# Shaping a nanobody against a Rathayibacter DUF3194 protein

The surface we are looking at has two parts: an exposed β-strand edge, carrying a lysine and an arginine, and a helical stretch rich in alanine. It belongs to a DUF3194 domain-containing protein from an unclassified Rathayibacter, and our binder, a 125-residue nanobody, covers both parts.

Here is the target: MQQMTHASATFTTTDEVCAALLAFVGSIDAGGPSESVAVPALRVDGQAMKVRMTLNADSAFVVVPVDADPQDENALAAASALAVDELRGRTENHR

And here is the starting nanobody: QVQLQESGGGLVQAGGSLRLSCAASGRTSSIFQMGWFRKAPGKEREFVAAISLSSGRTYYADSVKGRFAFSRDNAKNTVYLQMNSLKPEDTAVYYCVAIETIRDSPLVEILYYYWGQGTQVTVSS

Computed backbone of the complex, before any changes:
Amino acid sequence: MQQMTHASATFTTTDEVCAALLAFVGSIDAGGPSESVAVPALRVDGQAMKVRMTLNADSAFVVVPVDADPQDENALAAASALAVDELRGRTENHR
Amino acid sequence: QVQLQESGGGLVQAGGSLRLSCAASGRTSSIFQMGWFRKAPGKEREFVAAISLSSGRTYYADSVKGRFAFSRDNAKNTVYLQMNSLKPEDTAVYYCVAIETIRDSPLVEILYYYWGQGTQVTVSS
């Protein structure tokens, strides 16, 4: 799993969501409008949630790998696959 | 307030097929996703397959891709998992799951999981 920090907010998500989110941000046109995304994440107490954020071409993430309990990965698995599919589709639409 | 009923498990020879069913009842209007997980003895519960109820898109764990097929019947609030080319490694208790979101704040939705009781699938060599 990956711990990600954006705009002073820190959340933990799956490797696949992290990769898709970074690819999505990399596909945003410089000077283009901001875009809203929602991603599955774990709160520090282990609660599964979806977190919405606004991104543009200048958005940056600090990414730190973290050890994952298999239960934590399973808690996000279904939501992660949906999010990855959506993010990949939006990335392709930027082309 | 969502109840899930699984059926269709059983004993089958390797290479055989089974079809699992999961019927959802209660307040199902806020459910946005349904899926299947499995638990084998001595292993952690693992993700198998899921479907988005809004888009109808499906996706699968790599271990089952190409062998399992997810579908649904909206008229019955029922989802199905067709399991083909079964292997002894597929032996597990299979759990249906439904996922709802509840808005916590403008930026955060909490995910709540509803689990079925599980149905045993046993694949003999």

Residues are numbered sequentially along each chain, without an antibody scheme. Every structure and outcome here is a model's prediction, plausible but untested by experiment.

At the start, the binder's CDR3 pairs backbone to backbone with the target's Ala48, Lys50 and Arg52. CDR1, CDR2 and the framework meet the helix around the target's Ala78, Ala81, Leu82 and Asp85. Each design is made from the best design so far and compared with it.

## The helical face and its surroundings

We begin with A50F, I99R and L107E. The binder's Ala50 has no steady contact, its Ile99 rests on the target's Ala78, and its Leu107 packs and pairs backbones with the target's Arg52. The combination is predicted to impair binding, and we drop it. No reliable pose emerges. Bulk and charge may fit poorly against the alanine-rich helix, but we cannot single out a mutation.

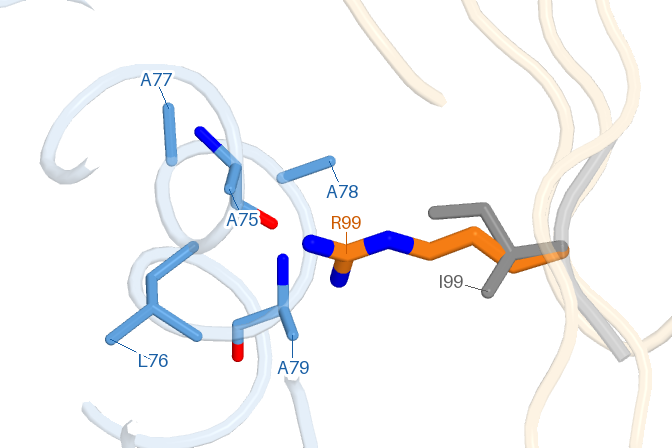
I99R, overlaid on the earlier pose near the target's Ala75 to Ala79, with the old side chain gray, the new one orange and target residues blue. In every panel, a dashed line is a polar contact in that particular model; the text follows the consensus of the predictions, so the two can differ.

Next, Y59Q replaces a CDR2 tyrosine lying on the target's Ala81 and Leu82. The modelled interface improves, and we keep the mutation. Glutamine preserves that packing and hydrogen-bonds to the target's Asp85, so an amide probably suits this border between nonpolar and charged surface. Nearby, the binder's Ala50 gains contact with Leu82, while its Phe32 leaves Leu82 and its Gln33 leaves the target's Ala78.

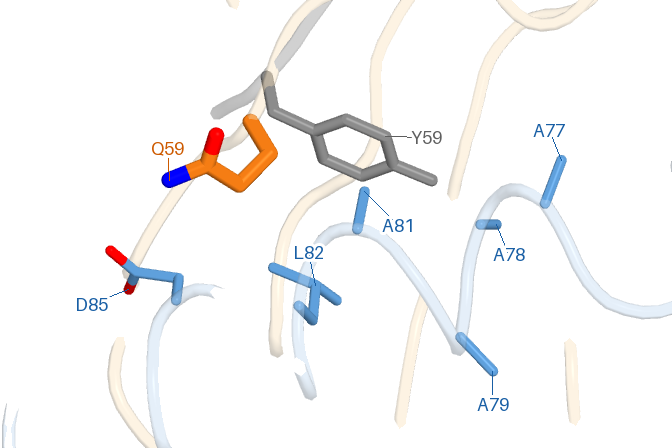
Y59Q beside the target's Ala81, Leu82 and Asp85.

The binder's Gln33 now sits against the target's Leu82, and Q33E gives it a negative charge. This is expected to reduce affinity sharply. The model finds no convincing pose, perhaps because a carboxylate beside a leucine is costly unless something compensates.

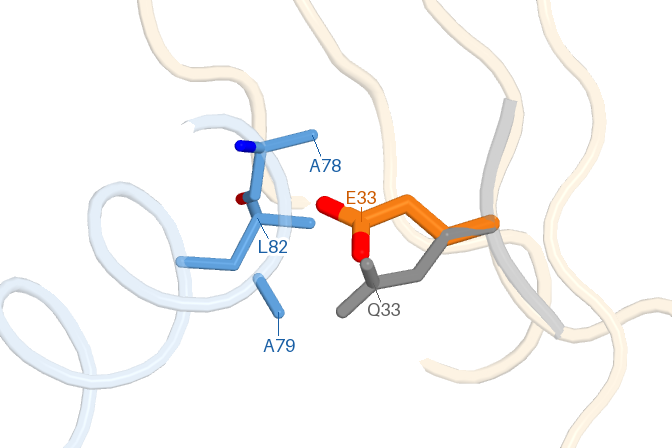
Q33E, overlaid on the earlier pose near the target's Ala78, Ala79 and Leu82.

## The strand edge and its neighbors

In CDR3, V108Y enlarges a valine that touches the target's Met49. The change is predicted to be deleterious. Tyrosine keeps Met49 and also reaches the target's Val51, so the contacts offer no explanation.

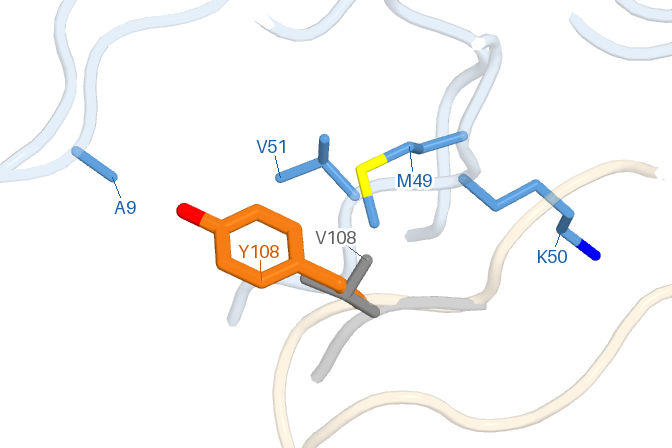
V108Y beside the target's Met49, Lys50 and Val51.

Now take Q33E and V108Y together with E109D. The old binder residues touch the target's Leu82, Met49 and Lys50 backbone, respectively. This design is expected to enhance affinity greatly, and all three mutations go forward.

The binder's Asp109 keeps the backbone bond and adds a salt bridge to the target's Arg52, although the binder's Arg103 also comes near that positive charge. Its Glu33 forms a salt bridge with the target's Lys50, and its Tyr108 covers Met49 and Val51. Matching the strand's basic residues with acids is a likely reason for the gain. E109D is never tested alone, but we do see that mutations that are unfavorable singly can belong to a favorable combination.

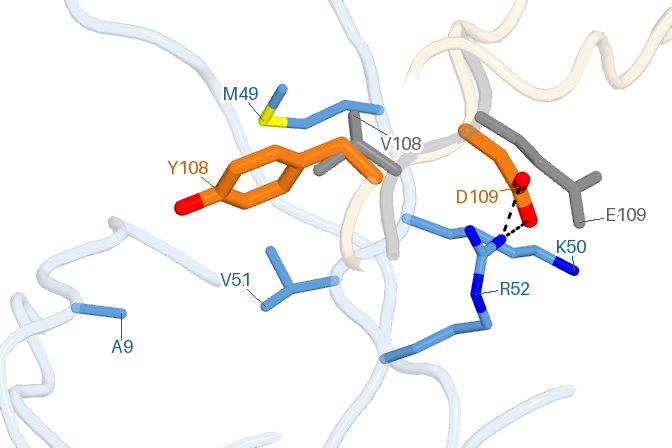
V108Y and E109D along the target's Met49 to Arg52.

What about L107W, D109E and Y113W? The binder's Leu107 pairs with the backbone of the target's Arg52, Asp109 bridges to its side chain, and Tyr113 packs and hydrogen-bonds at the target's Ala75. The modelled interface deteriorates badly, leaving no dependable pose. The longer acid may misplace the charge, or the tryptophans may crowd the site.

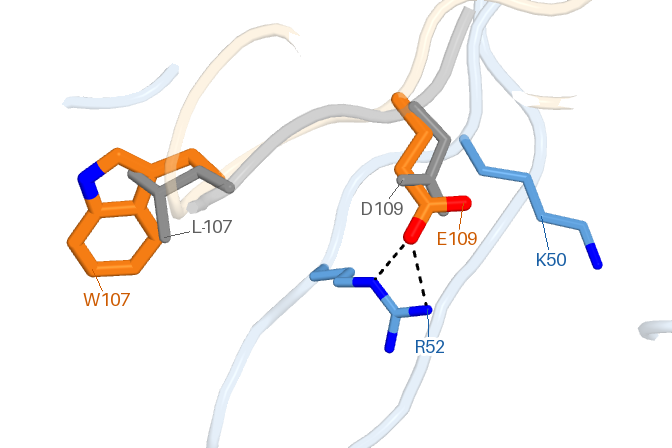
D109E and L107W near the target's Lys50 and Arg52.

## Where the loops meet helix and strand

The following design combines A50K, I51V and Y113F. The binder's Ala50 lies on the target's Ala78 and Leu82, Ile51 grazes Leu82, and Tyr113 bonds to the backbone of the target's Ala75. Together they are predicted to be very harmful.

The new lysine hydrogen-bonds to Ala78's backbone, the valine changes little, and the phenylalanine trades its hydrogen bond for wider packing on alanines. The binder's Glu33 loses its salt bridge, and framework contacts with the target's Pro70 and Asn74 disappear. A lysine confined against nonpolar surface is a plausible culprit.

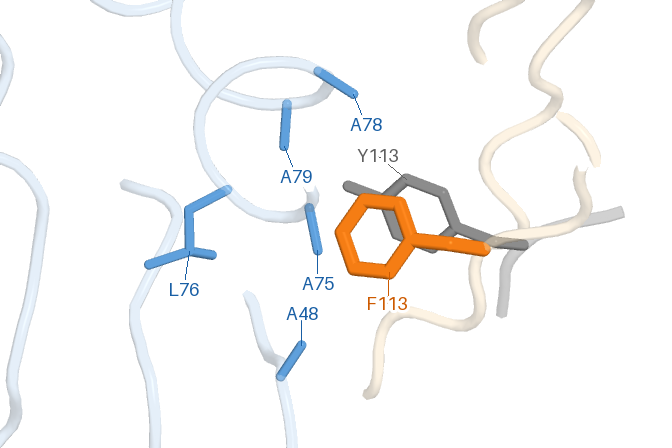
Y113F among the target's Ala48, Ala75, Ala78 and Ala79.

Then come I51E, D109Y and L111R. The binder's Ile51 only brushes the target's Leu82, but Asp109 holds the target's Arg52, and Leu111 packs across the target's Ala48 to Lys50 while making backbone bonds. We see a large predicted loss of affinity, with no trustworthy pose. Removing an acid and adding an arginine probably clashes with this positive strand.

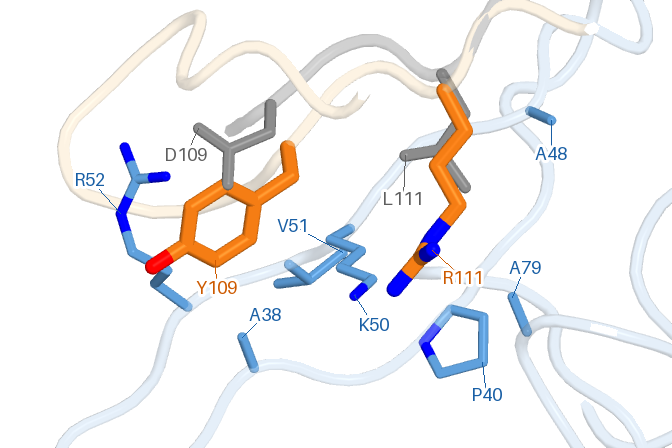
L111R and D109Y, overlaid on the earlier pose near the target's Ala48, Lys50 and Arg52.

Y113F returns alongside Q59L and R103Y. These replace binder residues that bond to the target's Ala75, bond to its Asp85 and press against its Arg52, respectively. The set is predicted to be neutral and is not kept. Both hydrogen bonds go, as do some framework contacts, but Leu59 and Phe113 pack on the helix and the like-charge pairing with Arg52 is relieved. Gains and losses may cancel. This also suggests that Y113F alone does not explain the earlier setback.

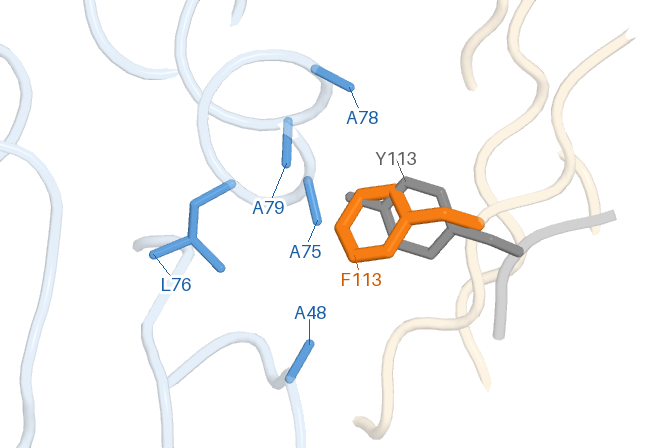
Y113F with the target's Ala48, Ala75, Ala78 and Ala79.

## CDR1 and the CDR3 strand

I31N changes a CDR1 isoleucine with no lasting target contact. It is predicted to impair binding. The asparagine makes no steady contact either, so the cause is unclear.

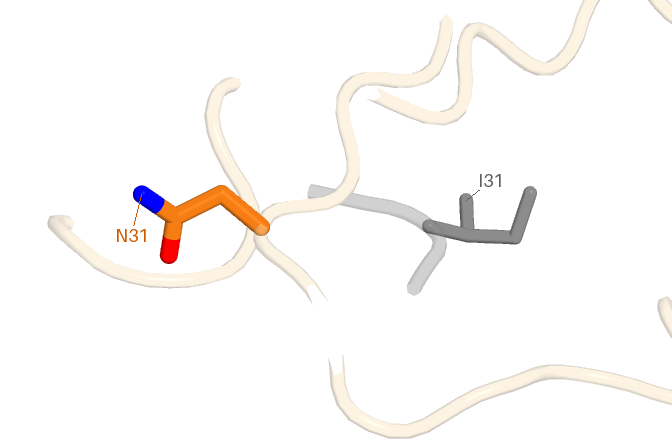
I31N, with the old binder overlaid on the new pose and no target residue close enough to draw.

Consider E33F, R103D and I110L. The binder's Glu33 bridges to the target's Lys50, Arg103 lies against the target's Arg52, and Ile110 packs on the target's Gln47 and Met49. Affinity is expected to fall steeply, and the model cannot settle on a pose. An acid near Arg52 sounds attractive, but losing Glu33 or reshaping residue 110 may outweigh any benefit.

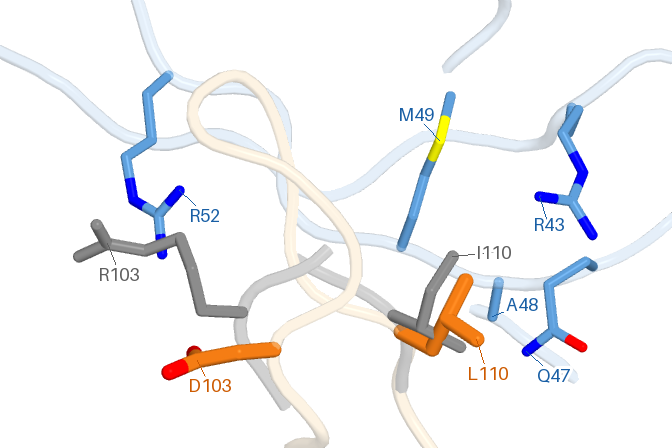
I110L and R103D near the target's Gln47, Met49 and Arg52.

P106Y, L107G and L111D act along the paired strand. The binder's Pro106 and Leu107 hydrogen-bond through their backbones to the target's Arg52, and Leu111 covers the target's Ala48 to Lys50. The trio is predicted to be strongly deleterious. Asp111 gains a salt bridge to Lys50, but residues 106 and 107 lose hold, and the binder's Tyr108 comes off the strand. Removing proline and adding glycine may leave the loop too flexible.

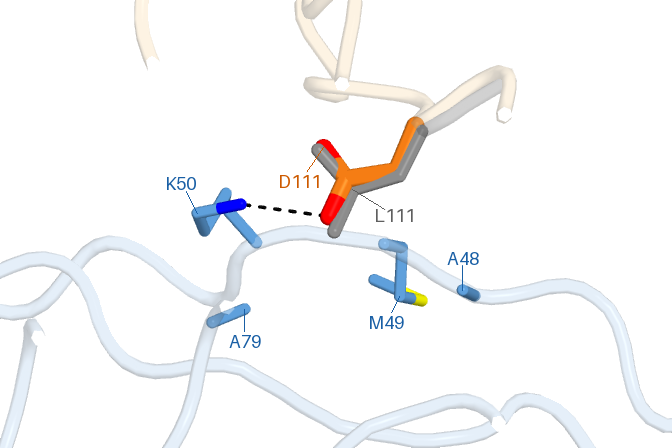
L111D beside the target's Ala48, Met49 and Lys50.

With P106M, L107M and Y113S, we revisit those binder contacts with the target's Arg52, plus the tyrosine on its Ala75. The modelled interface deteriorates. Both methionines keep the backbone bonds, but serine hardly reaches the helix. The pose shifts, bringing the binder's Glu33 near the target's like-charged Glu86. Position 113 probably needs a larger side chain to brace it.

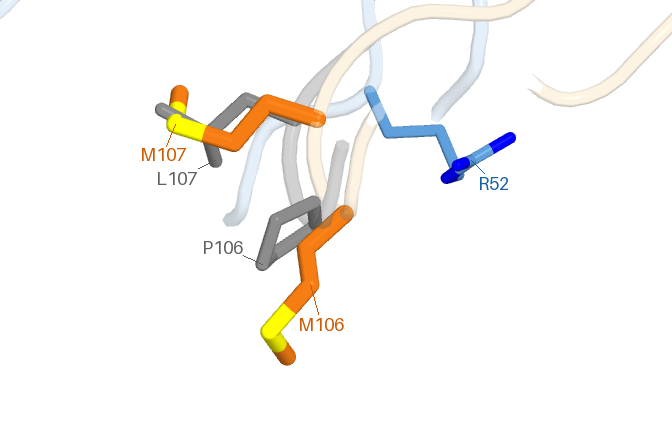
L107M and P106M near the target's Arg52.

Y108Q replaces the binder's ring over the target's Met49 and Val51. It is predicted to be harmless but brings no gain, so tyrosine stays. Glutamine touches only Met49, suggesting that the Val51 contact matters little.

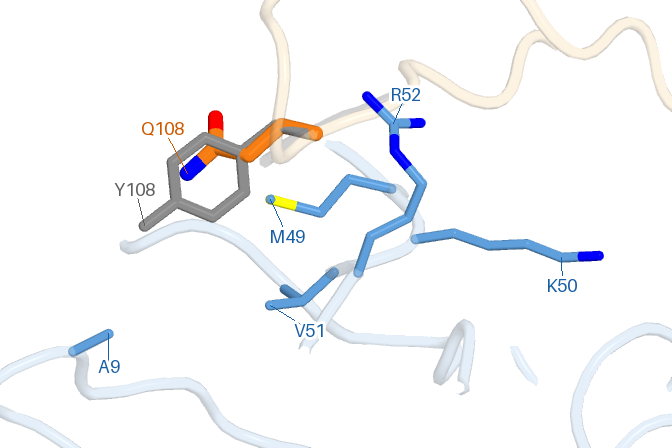
Y108Q beside the target's Met49 and Val51.

## The margins and the strand's arginine

We turn to D104E, L107Y and Y112K. Of the old binder residues, only Leu107 has a steady contact, its backbone bond to the target's Arg52. This design is predicted to improve binding, and we carry all three forward. Tyr107 keeps that bond, the other two remain out of steady contact, and the binder's Tyr108 loses the target's Val51. Nothing in these contacts accounts for the gain.

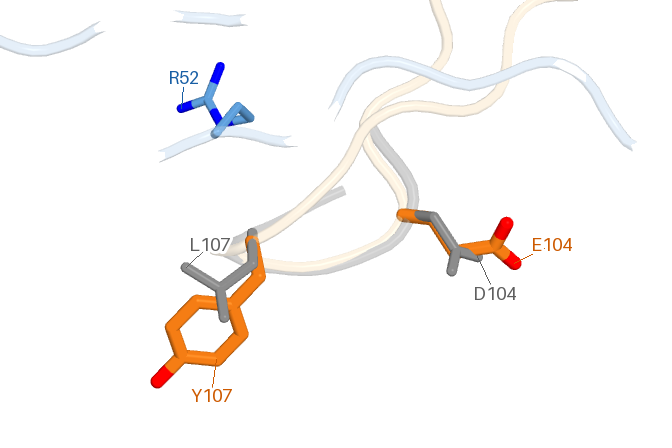
L107Y and D104E near the target's Arg52.

S29I alters a CDR1 serine that has no regular contact with the target. The mutation is predicted to be helpful and is kept. Isoleucine also stays clear, while the binder's Tyr108 regains the target's Val51. The effect is presumably indirect.

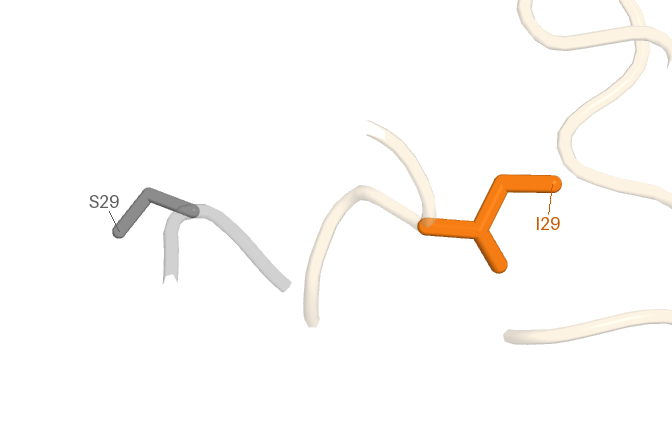
S29I, with the old binder overlaid on the new pose and no target residue within drawing range.

D109R reverses the charge of the binder's aspartate that bridges to the target's Arg52. It is expected to reduce affinity, so aspartate stays. The backbone bond to the target's Lys50 survives, but arginine now faces arginine. This single mutation supports the inference that the salt bridge matters.

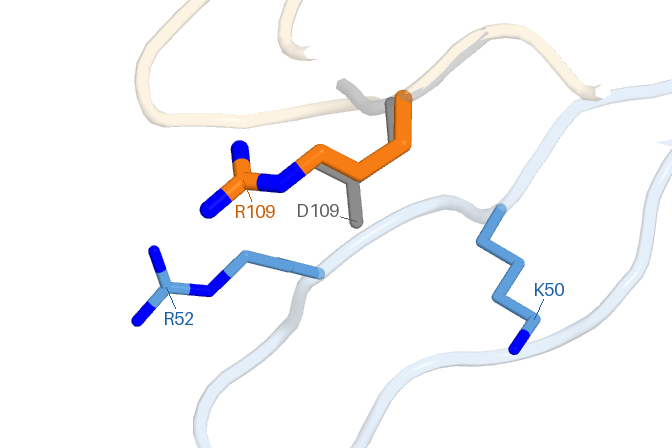
D109R beside the target's Lys50 and Arg52.

## The whole interface

The best design overall carries S29I, Q33E, Y59Q, D104E, L107Y, V108Y, E109D and Y112K. It is predicted to bind far better than the starting nanobody, with a confidently modelled interface.

Its sequence is: QVQLQESGGGLVQAGGSLRLSCAASGRTISIFEMGWFRKAPGKEREFVAAISLSSGRTQYADSVKGRFAFSRDNAKNTVYLQMNSLKPEDTAVYYCVAIETIRESPYYDILKYYWGQGTQVTVSS

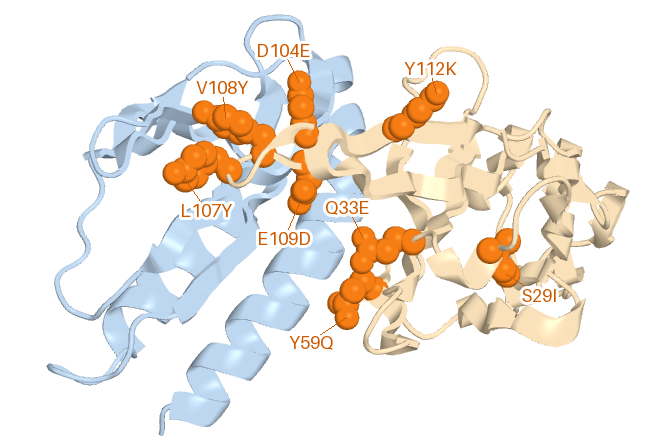
The final complex, with the target pale blue, the binder pale orange and the mutated side chains as orange spheres.

So what does this target want? Along the strand, the predictions favor intact backbone bonds from binder positions 106, 107, 109 and 111, with aspartate at 109 facing the target's Arg52. The side chain at 107 can vary, 108 accepts tyrosine or glutamine, and 110 and 111 remain nonpolar.

On the helix, the predictions favor a small residue at binder position 50, a tyrosine or phenylalanine at 113, and Arg57 and Gln59 meeting the target's Asp85, supported by framework Phe37 and Phe47 on the alanines. Glutamate at 33 is favored only in combination, and in the final model it packs on the target's Leu82 without its earlier salt bridge.

The predictions argue against positive charge at binder position 109 and, less certainly because those mutations come in groups, against bulk at 50, charge at 99 or 111, serine at 113, and a loosened loop at 106 and 107.